# Design review: a minibinder against a Methanosarcina DUF4157 protein

The binder covered two neighbouring stretches of a DUF4157 domain-containing protein from Methanosarcina. One was a loop with a glycine and a proline. The other was a serine- and threonine-rich loop leading into a helix bearing methionine and glutamates.

Target: MLSFALRTGRILAKMLDICFLPKLMDLFWQTIKPGTRKLTTLEEQEARIVFGDSINYRQVRIDEHSLIAWTGAKIKNSSGMGVATFHTINFNKKIKTAAVNSDMKWLIHELAHVSQMEHIGSKYLIEAFYAQATEGYGYTPGEKPHFCDYNREQQASIAADYYSARISGNSTTLYEMYIGELQAGEF

Starting binder: QPQRLLVPARDDERWREMMRRIAESASAQGDIVVFALPDRDGRPYEIEVRNPAELDAGLAEYRRANQ

Predicted structure:
């Protein structure tokens, strides 16, 4: 049952965090994957609209030729796949980020998972997988009283939707509290 | 251009904190937020709010109407 798998995955994630495995995996991937890159100045600038100083941007890497993302895209028969594995954001294709575009919104969604990892540890990954398998990404702004009440995929969607509203000049009234909580690390 | 934003809510401690913070943001952005709380029959009771003072007044009226 998914509930049992979630509890088991959380226990495993705690053991991985105690052993510092996420940091070791980040270092390993950065060493062996010559196709990874840092965030561009533009990407970091746009991400700071949402996350402020709450993410360690220097540690983030982008892998645009990721076998993990390529395999996931083939399994789901999707043209594009993004997966945040600790500080590495995996895409199955090169992204073309710019101010006010869909690839930048997509990157913001994935950076929300990096923020989750930095604040709650490795369990973010299992909890995001559980969310995909159960509730999904859909939410209504205001539906829950605090950011931490939303699942990991809904949290990422909130961050991305805030970015989209902010850059389009649309109202952010319903997001401001959640983004404040996100920036304070209240996952 | 002001927007009219519908938000389901409840009259309890966690939701009152959320409504207050949203009302503050609405005041700052010039928006109108309509909080939809359940009345005694479970039907939506709507409180139109432009700022925290209107939230306080609306909640007081909601409580009186739903005694």
């Amino acid at each position: 049952m998914l509930s049992f798998a979630l509890r088991t995955g959380r226990i495993l994630a705690k053991m991985l965090d105690i052993c510092f495995l996420p940091k070791l995996m980040d270092l390993f991937w950065q060493t062996i994957k010559p196709g990874t890159r840092k965030l561009t100045t533009l990407e970091e600038q746009e991400a700071r609209i949402v996350f402020g100083d709450s993410i360690n941007y220097r540690q983030v890497r982008i892998d645009e030729h990721s076998l993990i993302a390529w395999t996931g895209a083939k399994i789901k028969n999707s043209s594009g796949m993004g997966v945040a594995t600790f500080h590495t954001i995996n895409f199955n294709k090169k992204i073309k980020t710019a101010a006010v575009n869909s690839d930048m919104k997509w990157l913001i969604h994935e950076l929300a998972h990096v923020s989750q990892m930095e604040h709650i540890g490795s369990k973010y990954l299992i909890e995001a997988f559980y969310a995909q398998a159960t509730e999904g990404y859909g939410y209504t702004p205001g539906e829950k009283p605090h950011f931490c009440d939303y699942n990991r995929e809904q949290q990422a969607s909130i961050a991305a939707d805030y970015y989209s509203a902010r850059i389009s000049g649309n109202s952010t009234t319903l997001y401001e509290m959640y983004i404040g909580e996100l920036q304070a690390g209240e996952f | 251009q002001p927007q009219r934003l519908l938000v389901p809510a409840r009259d309890d401690e966690r939701w009152r904190e959320m409504m207050r913070r949203i009302a503050e943001s609405a005041s700052a952005q010039g928006d109108i937020v309509v909080f939809a709380l359940p009345d005694r029959d479970g039907r939506p009771y709507e409180i139109e709010v432009r700022n925290p003072a209107e939230l306080d007044a609306g909640l007081a009226e909601y409580r009186r109407a739903n005694q």

The 67-residue binder met this surface mainly through its first strand and first helix. Below, residues numbered above 140 are the target's, and the rest are the binder's. Nothing was measured in a lab: every structure and outcome was computed. Each round's swaps were made on the incumbent, the best design so far.

## Round 1: M18Y and Q29Y

M18 lay against G142, P145 and M177, while Q29 hydrogen-bonded to T172 and T173. With tyrosine at both positions, predicted binding got far worse. No reliable pose emerged; either ring may have been too bulky.

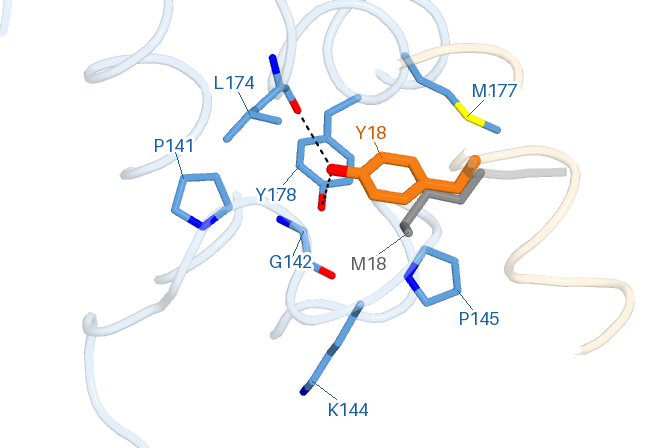
M18Y near G142, P145 and M177, with the old side chain gray, the new one orange and target residues blue. Here and below, any dashes link polar atoms that lie close in one sampled model; some don't hold up in repeat predictions, and the text doesn't count them.

## Round 2: M18Q

Glutamine replaced the methionine between the target's P145 loop and M177. The result was likely a better binder, and it became the incumbent.

Q18 hydrogen-bonded to the P145 backbone and E181 while resting against P145, H146 and M177. R14 gained a backbone hydrogen bond with H146, I22 shifted from L174 to M177, and Q29 lost its bond to T173. The amide probably satisfied polar groups that methionine could only cover.

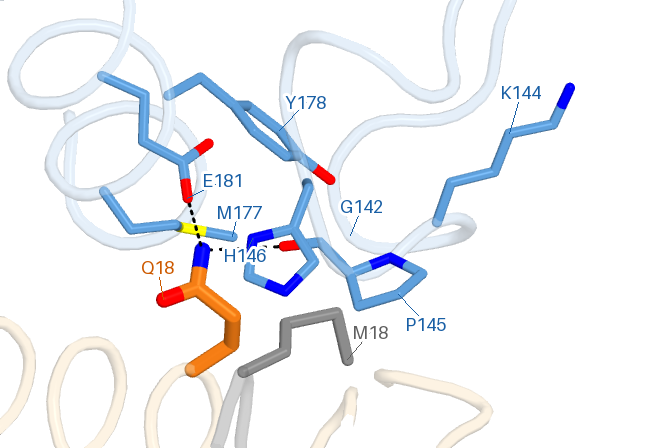
M18Q among P145, H146, M177 and E181.

## Round 3: V7I, P8I and Q29N

On the strand, V7 touched G142 and L174, and P8 touched E143; on the helix, Q29 bonded to T172. The variant was predicted to be a much weaker binder and had no dependable pose. Asparagine may have fallen short of T172, though the strand swaps could also have been responsible.

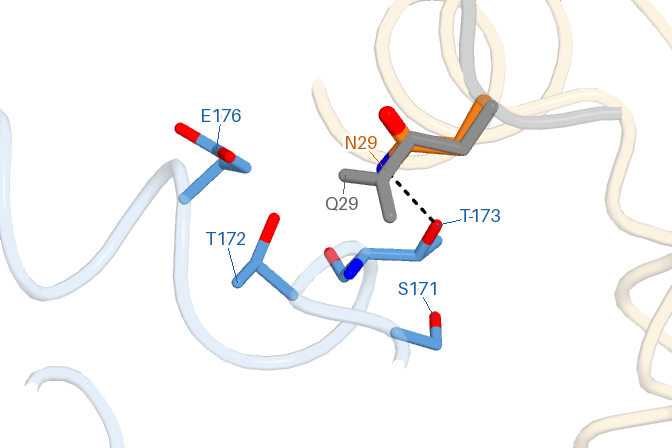
Q29N beside T172 and T173.

## Round 4: W15F and S25G

W15 covered E143, K144 and P145, and S25 sat against T173 and E176. The computed call was strongly unfavorable.

F15 kept the same partners, but G25 only grazed T173, and Q18 traded its backbone bond at P145 for bonds at G142 and K144. A smaller ring, or a helix loosened by glycine, could explain the loss.

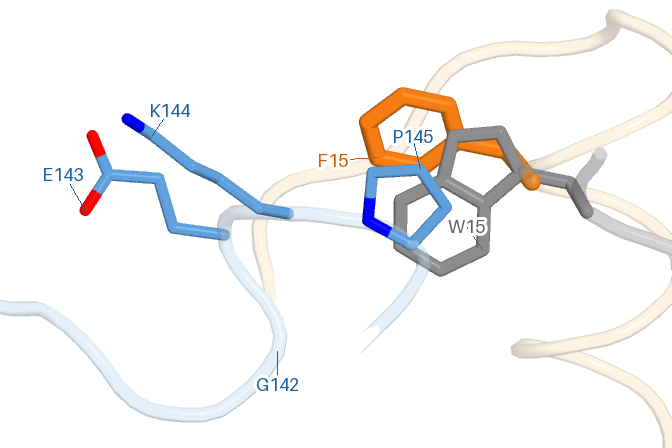
W15F beside E143, K144 and P145.

## Round 5: W15D

Aspartate replaced the tryptophan lying across E143 to P145. For predicted binding, this was very harmful, and the binder could not be placed with confidence. Losing the broad ring probably mattered, and a negative charge near E143 may have added to the cost.

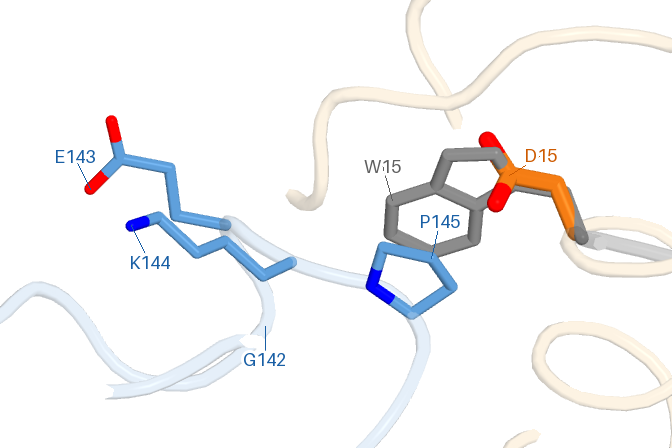
W15D laid onto the incumbent's pose, near E143 and P145.

## Round 6: A26F

A26, on the helix, only brushed T173. With phenylalanine there, modelled binding got far worse, leaving no trustworthy pose. The helix probably passed too close to the target to admit a ring.

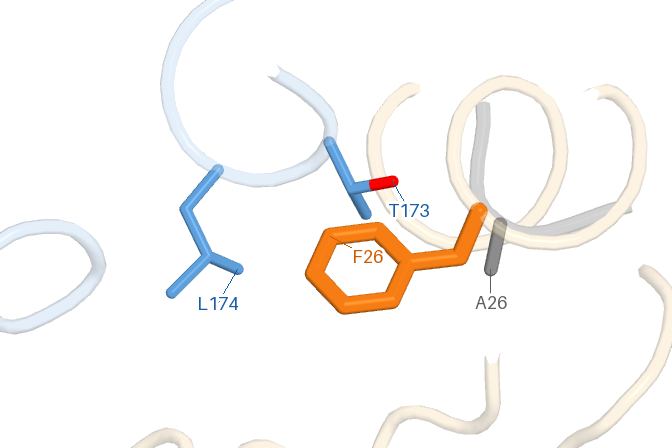
A26F laid onto the incumbent's pose, near T173 and L174.

## Round 7: P8S

Serine replaced the strand proline that rested on E143. This was likely a much poorer binder than the incumbent, and its placement was uncertain. The contacts alone did not explain so large a drop.

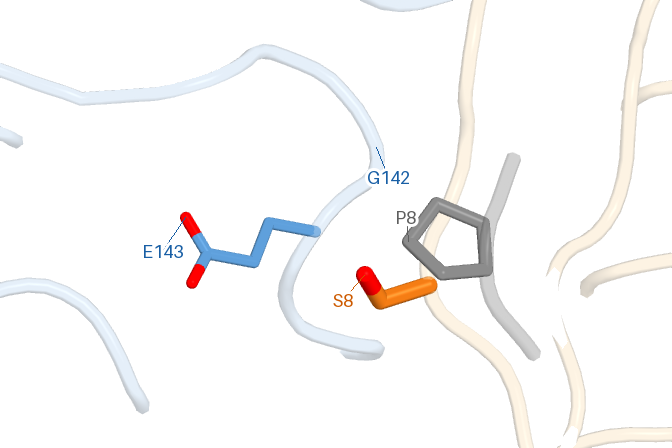
P8S beside G142 and E143.

## Round 8: R10Q and N51S

R10 and N51 sat in binder loops, without lasting target contact. The variant was predicted to be a stronger binder, and both swaps joined M18Q in the incumbent. Neither new residue engaged the target, and V7 lost its contact with G142, so the interface offered no explanation.

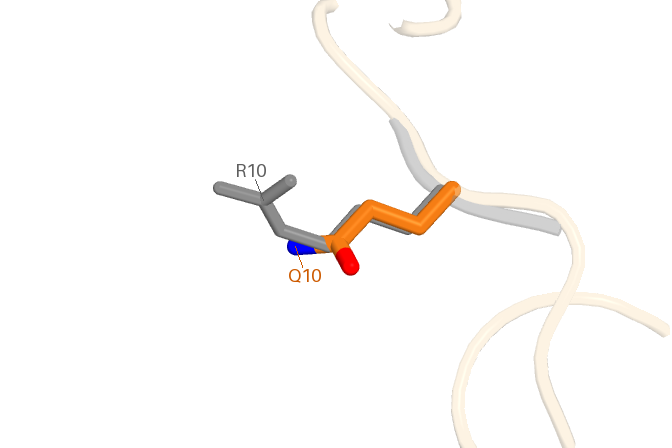
R10Q, with no target residue near enough to draw.

## Round 9: W15V and R21F

W15 covered E143 to P145, while R21 leaned on M177 and formed a salt bridge with E181. The prediction for the pair was strongly unfavorable.

V15 scarcely reached P145. F21 lay against E176 and M177 without the salt bridge, and the strand's contacts shifted. Both the lost ring and the lost charge plausibly contributed.

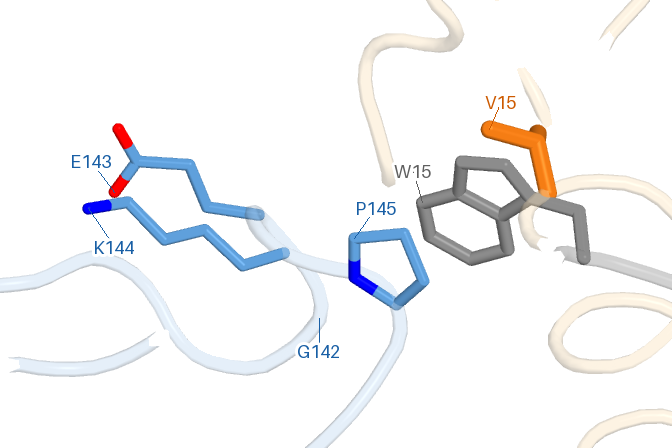
W15V near E143, K144 and P145.

## Round 10: L5A, Q18E and I22F

L5 contacted T173 and L174, Q18 bonded to P145 and E181, and I22 touched M177. For computed binding, the swaps were very harmful, yielding no credible pose. Glutamate cannot donate glutamine's hydrogen bonds and may have repelled E181, but the nonpolar packing changed too.

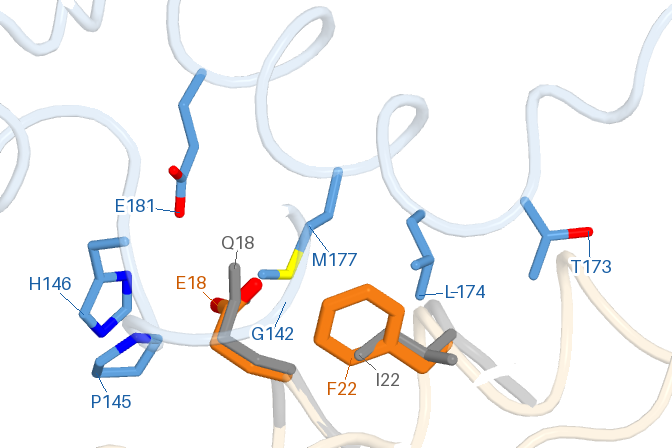
Q18E and I22F near P145, L174, M177 and E181.

## Round 11: Q18L, R21Q and Q29R

Q18 and R21 both engaged E181, and Q29 held T172. With all three swapped, predicted binding got far worse and the pose was unresolved. Losing polar pairings along the helix was a plausible cause.

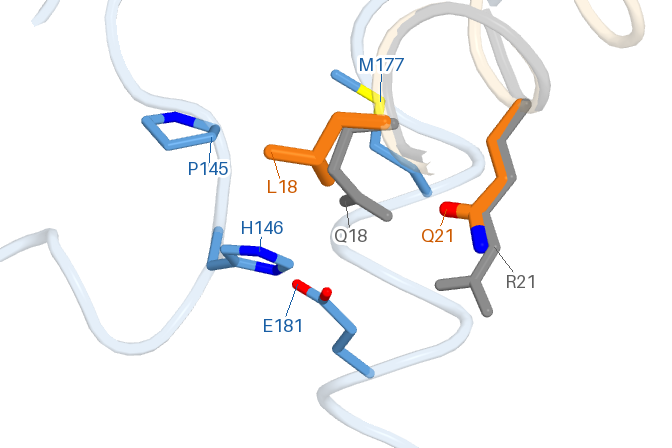
Q18L and R21Q laid onto the incumbent's pose, near M177 and E181.

## Round 12: L5M, A26L and Q29G

L5, A26 and Q29 surrounded T173, with Q29 also bonding to T172. The result was likely a much poorer binder, with no reliable placement. Glycine removed the amide and leucine may have crowded T173, though neither effect was isolated.

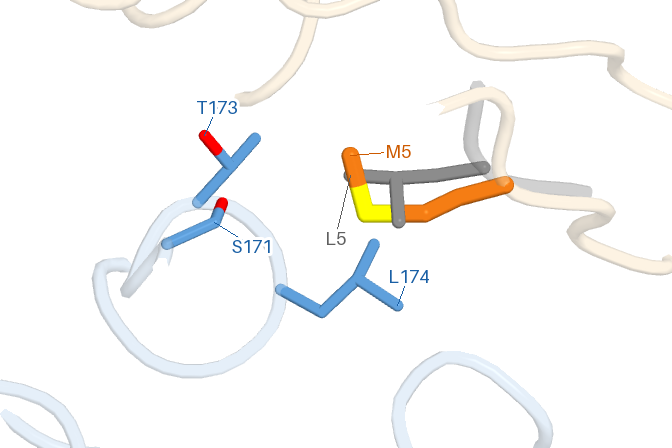
L5M beside S171, T173 and L174.

## Round 13: Q18E and S25A

Q18 bridged P145 and E181, and S25 met T173 and E176. The variant was expected to bind far more weakly, and no firm pose was found. As in round 10, an acid near E181 was suspect, although serine's hydroxyl was also lost.

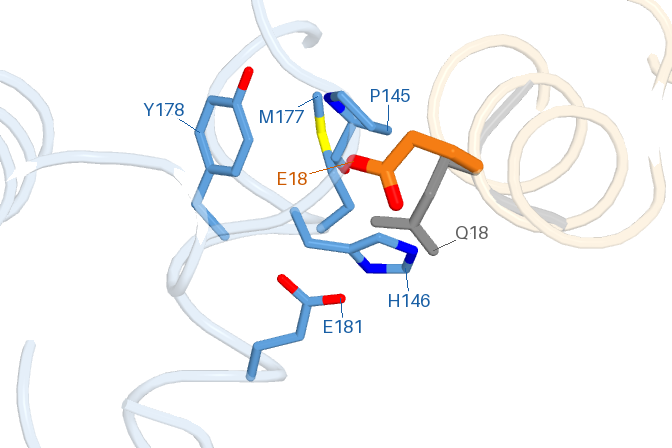
Q18E laid onto the incumbent's pose, near P145 and E181.

## Round 14: Q3G, A26I and Q29R

Q3 touched S171, A26 grazed T173, and Q29 bonded to T172. The computed verdict was strongly unfavorable, with the pose in doubt. Larger side chains at 26 and 29 may have crowded this target loop.

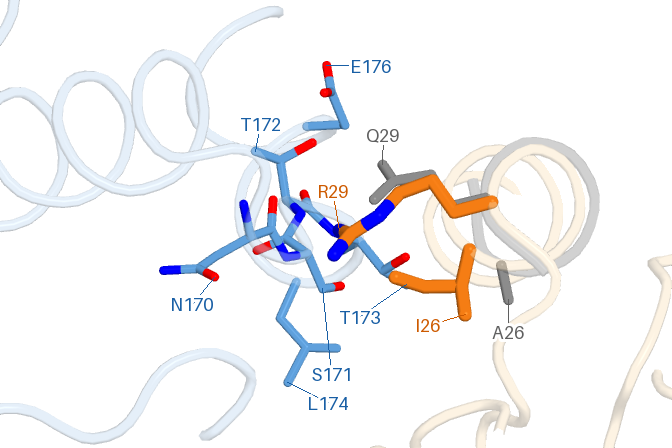
Q29R and A26I laid onto the incumbent's pose, near T172 and T173.

## Round 15: R14Y, Q18T and D31S

R14 formed a salt bridge with D149, Q18 linked P145 to E181, and D31 hydrogen-bonded to S171 and T173. For modelled binding, the swaps were very harmful. No dependable pose remained; tyrosine removed a charge, and the shorter threonine and serine may have missed their partners.

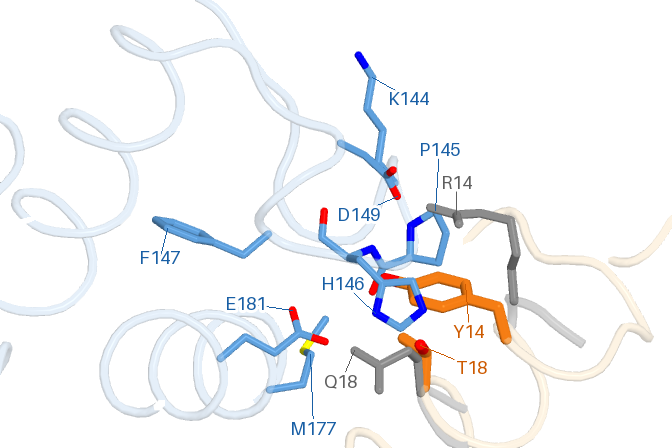
R14Y and Q18T laid onto the incumbent's pose, near P145, D149 and E181.

## Round 16: Q29V

Q29 bonded to both the backbone and side chain of T172. With valine in its place, predicted binding got far worse.

V29 merely skimmed T173, and V7's regained contact with G142 did not compensate. This single swap suggested that glutamine's reach and hydrogen bonds anchored this end of the helix.

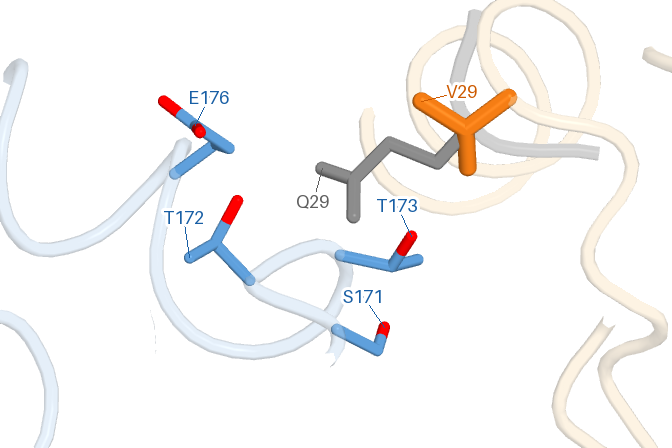
Q29V beside T172 and T173.

## Round 17: P8E, Q18H and A28R

P8 lightly touched G142 and E143, Q18 bonded to P145 and E181, and A28 had no lasting target contact. The result was likely a better binder, and all three swaps entered the incumbent.

H18 gave up the E181 bond but hydrogen-bonded to the backbone of G142, K144 and P145, and nestled against K144, P145, M177 and Y178. I22 regained L174, while R14 lost its H146 bond and W15 its K144 contact. Neither E8 nor R28 steadily touched the target. Histidine's compact, polar ring was a plausible source of the gain, but it was never tested alone.

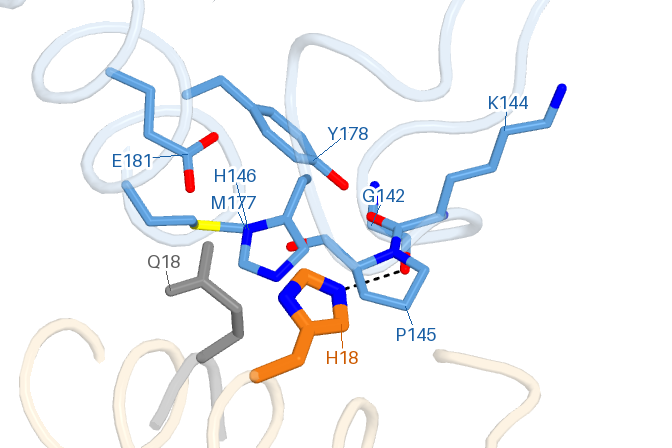
Q18H among G142, K144, P145, M177 and Y178.

## Round 18: W15D and S25V

W15 rested on E143 and P145, and S25 on T173 and E176. The variant was predicted to be a much weaker binder and lacked a reliable pose. W15D alone had done similar damage in round 5, so valine's share was unknown.

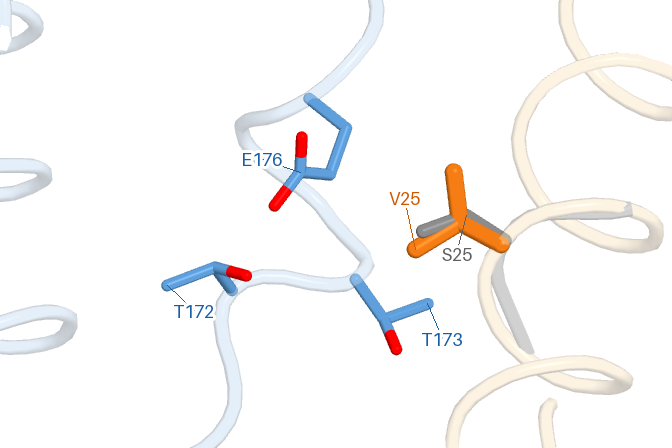
S25V laid onto the incumbent's pose, near T173 and E176.

## The resulting design

The best design came from round 17 and carried P8E, R10Q, M18H, A28R and N51S relative to the start. It was predicted to bind far better than the starting design, with a confidently modelled interface.

Final binder: QPQRLLVEAQDDERWREHMRRIAESASRQGDIVVFALPDRDGRPYEIEVRSPAELDAGLAEYRRANQ

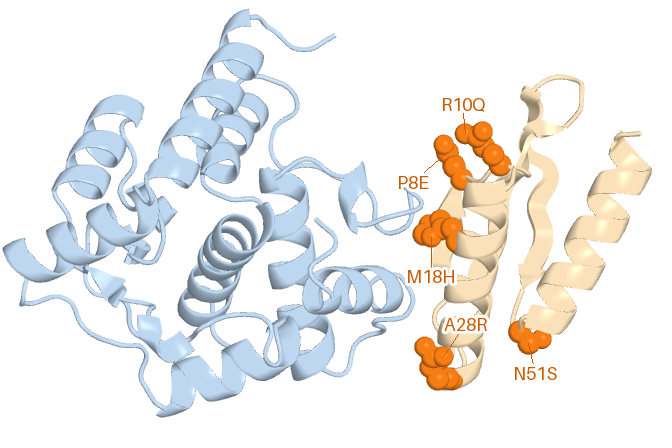
The final complex, with the target pale blue, the binder pale orange and side chains that differ from the start as orange spheres.

## What this target wants

Along the target's G142 to P145 loop, the predictions favored tryptophan at binder position 15 and a hydrogen-bond donor that also packs well, histidine or glutamine, at 18. At the target's S171 to T173 loop, they favored glutamine at 29 and a small residue, alanine, at 26.

The best model also paired R14 with D149, R21 with E181, and D31 with S171 and T173. Nonpolar L5, V7 and I22 covered L174, and the small S25 fitted against T173 and E176. These positions were only swapped in combinations, so their individual needs were less certain.

The predictions argued against shrinking W15, placing acids at 15 or 18, adding bulk at 26 or replacing Q29. Position 8 called for caution: serine alone was strongly disfavored, yet glutamate was accepted alongside other swaps.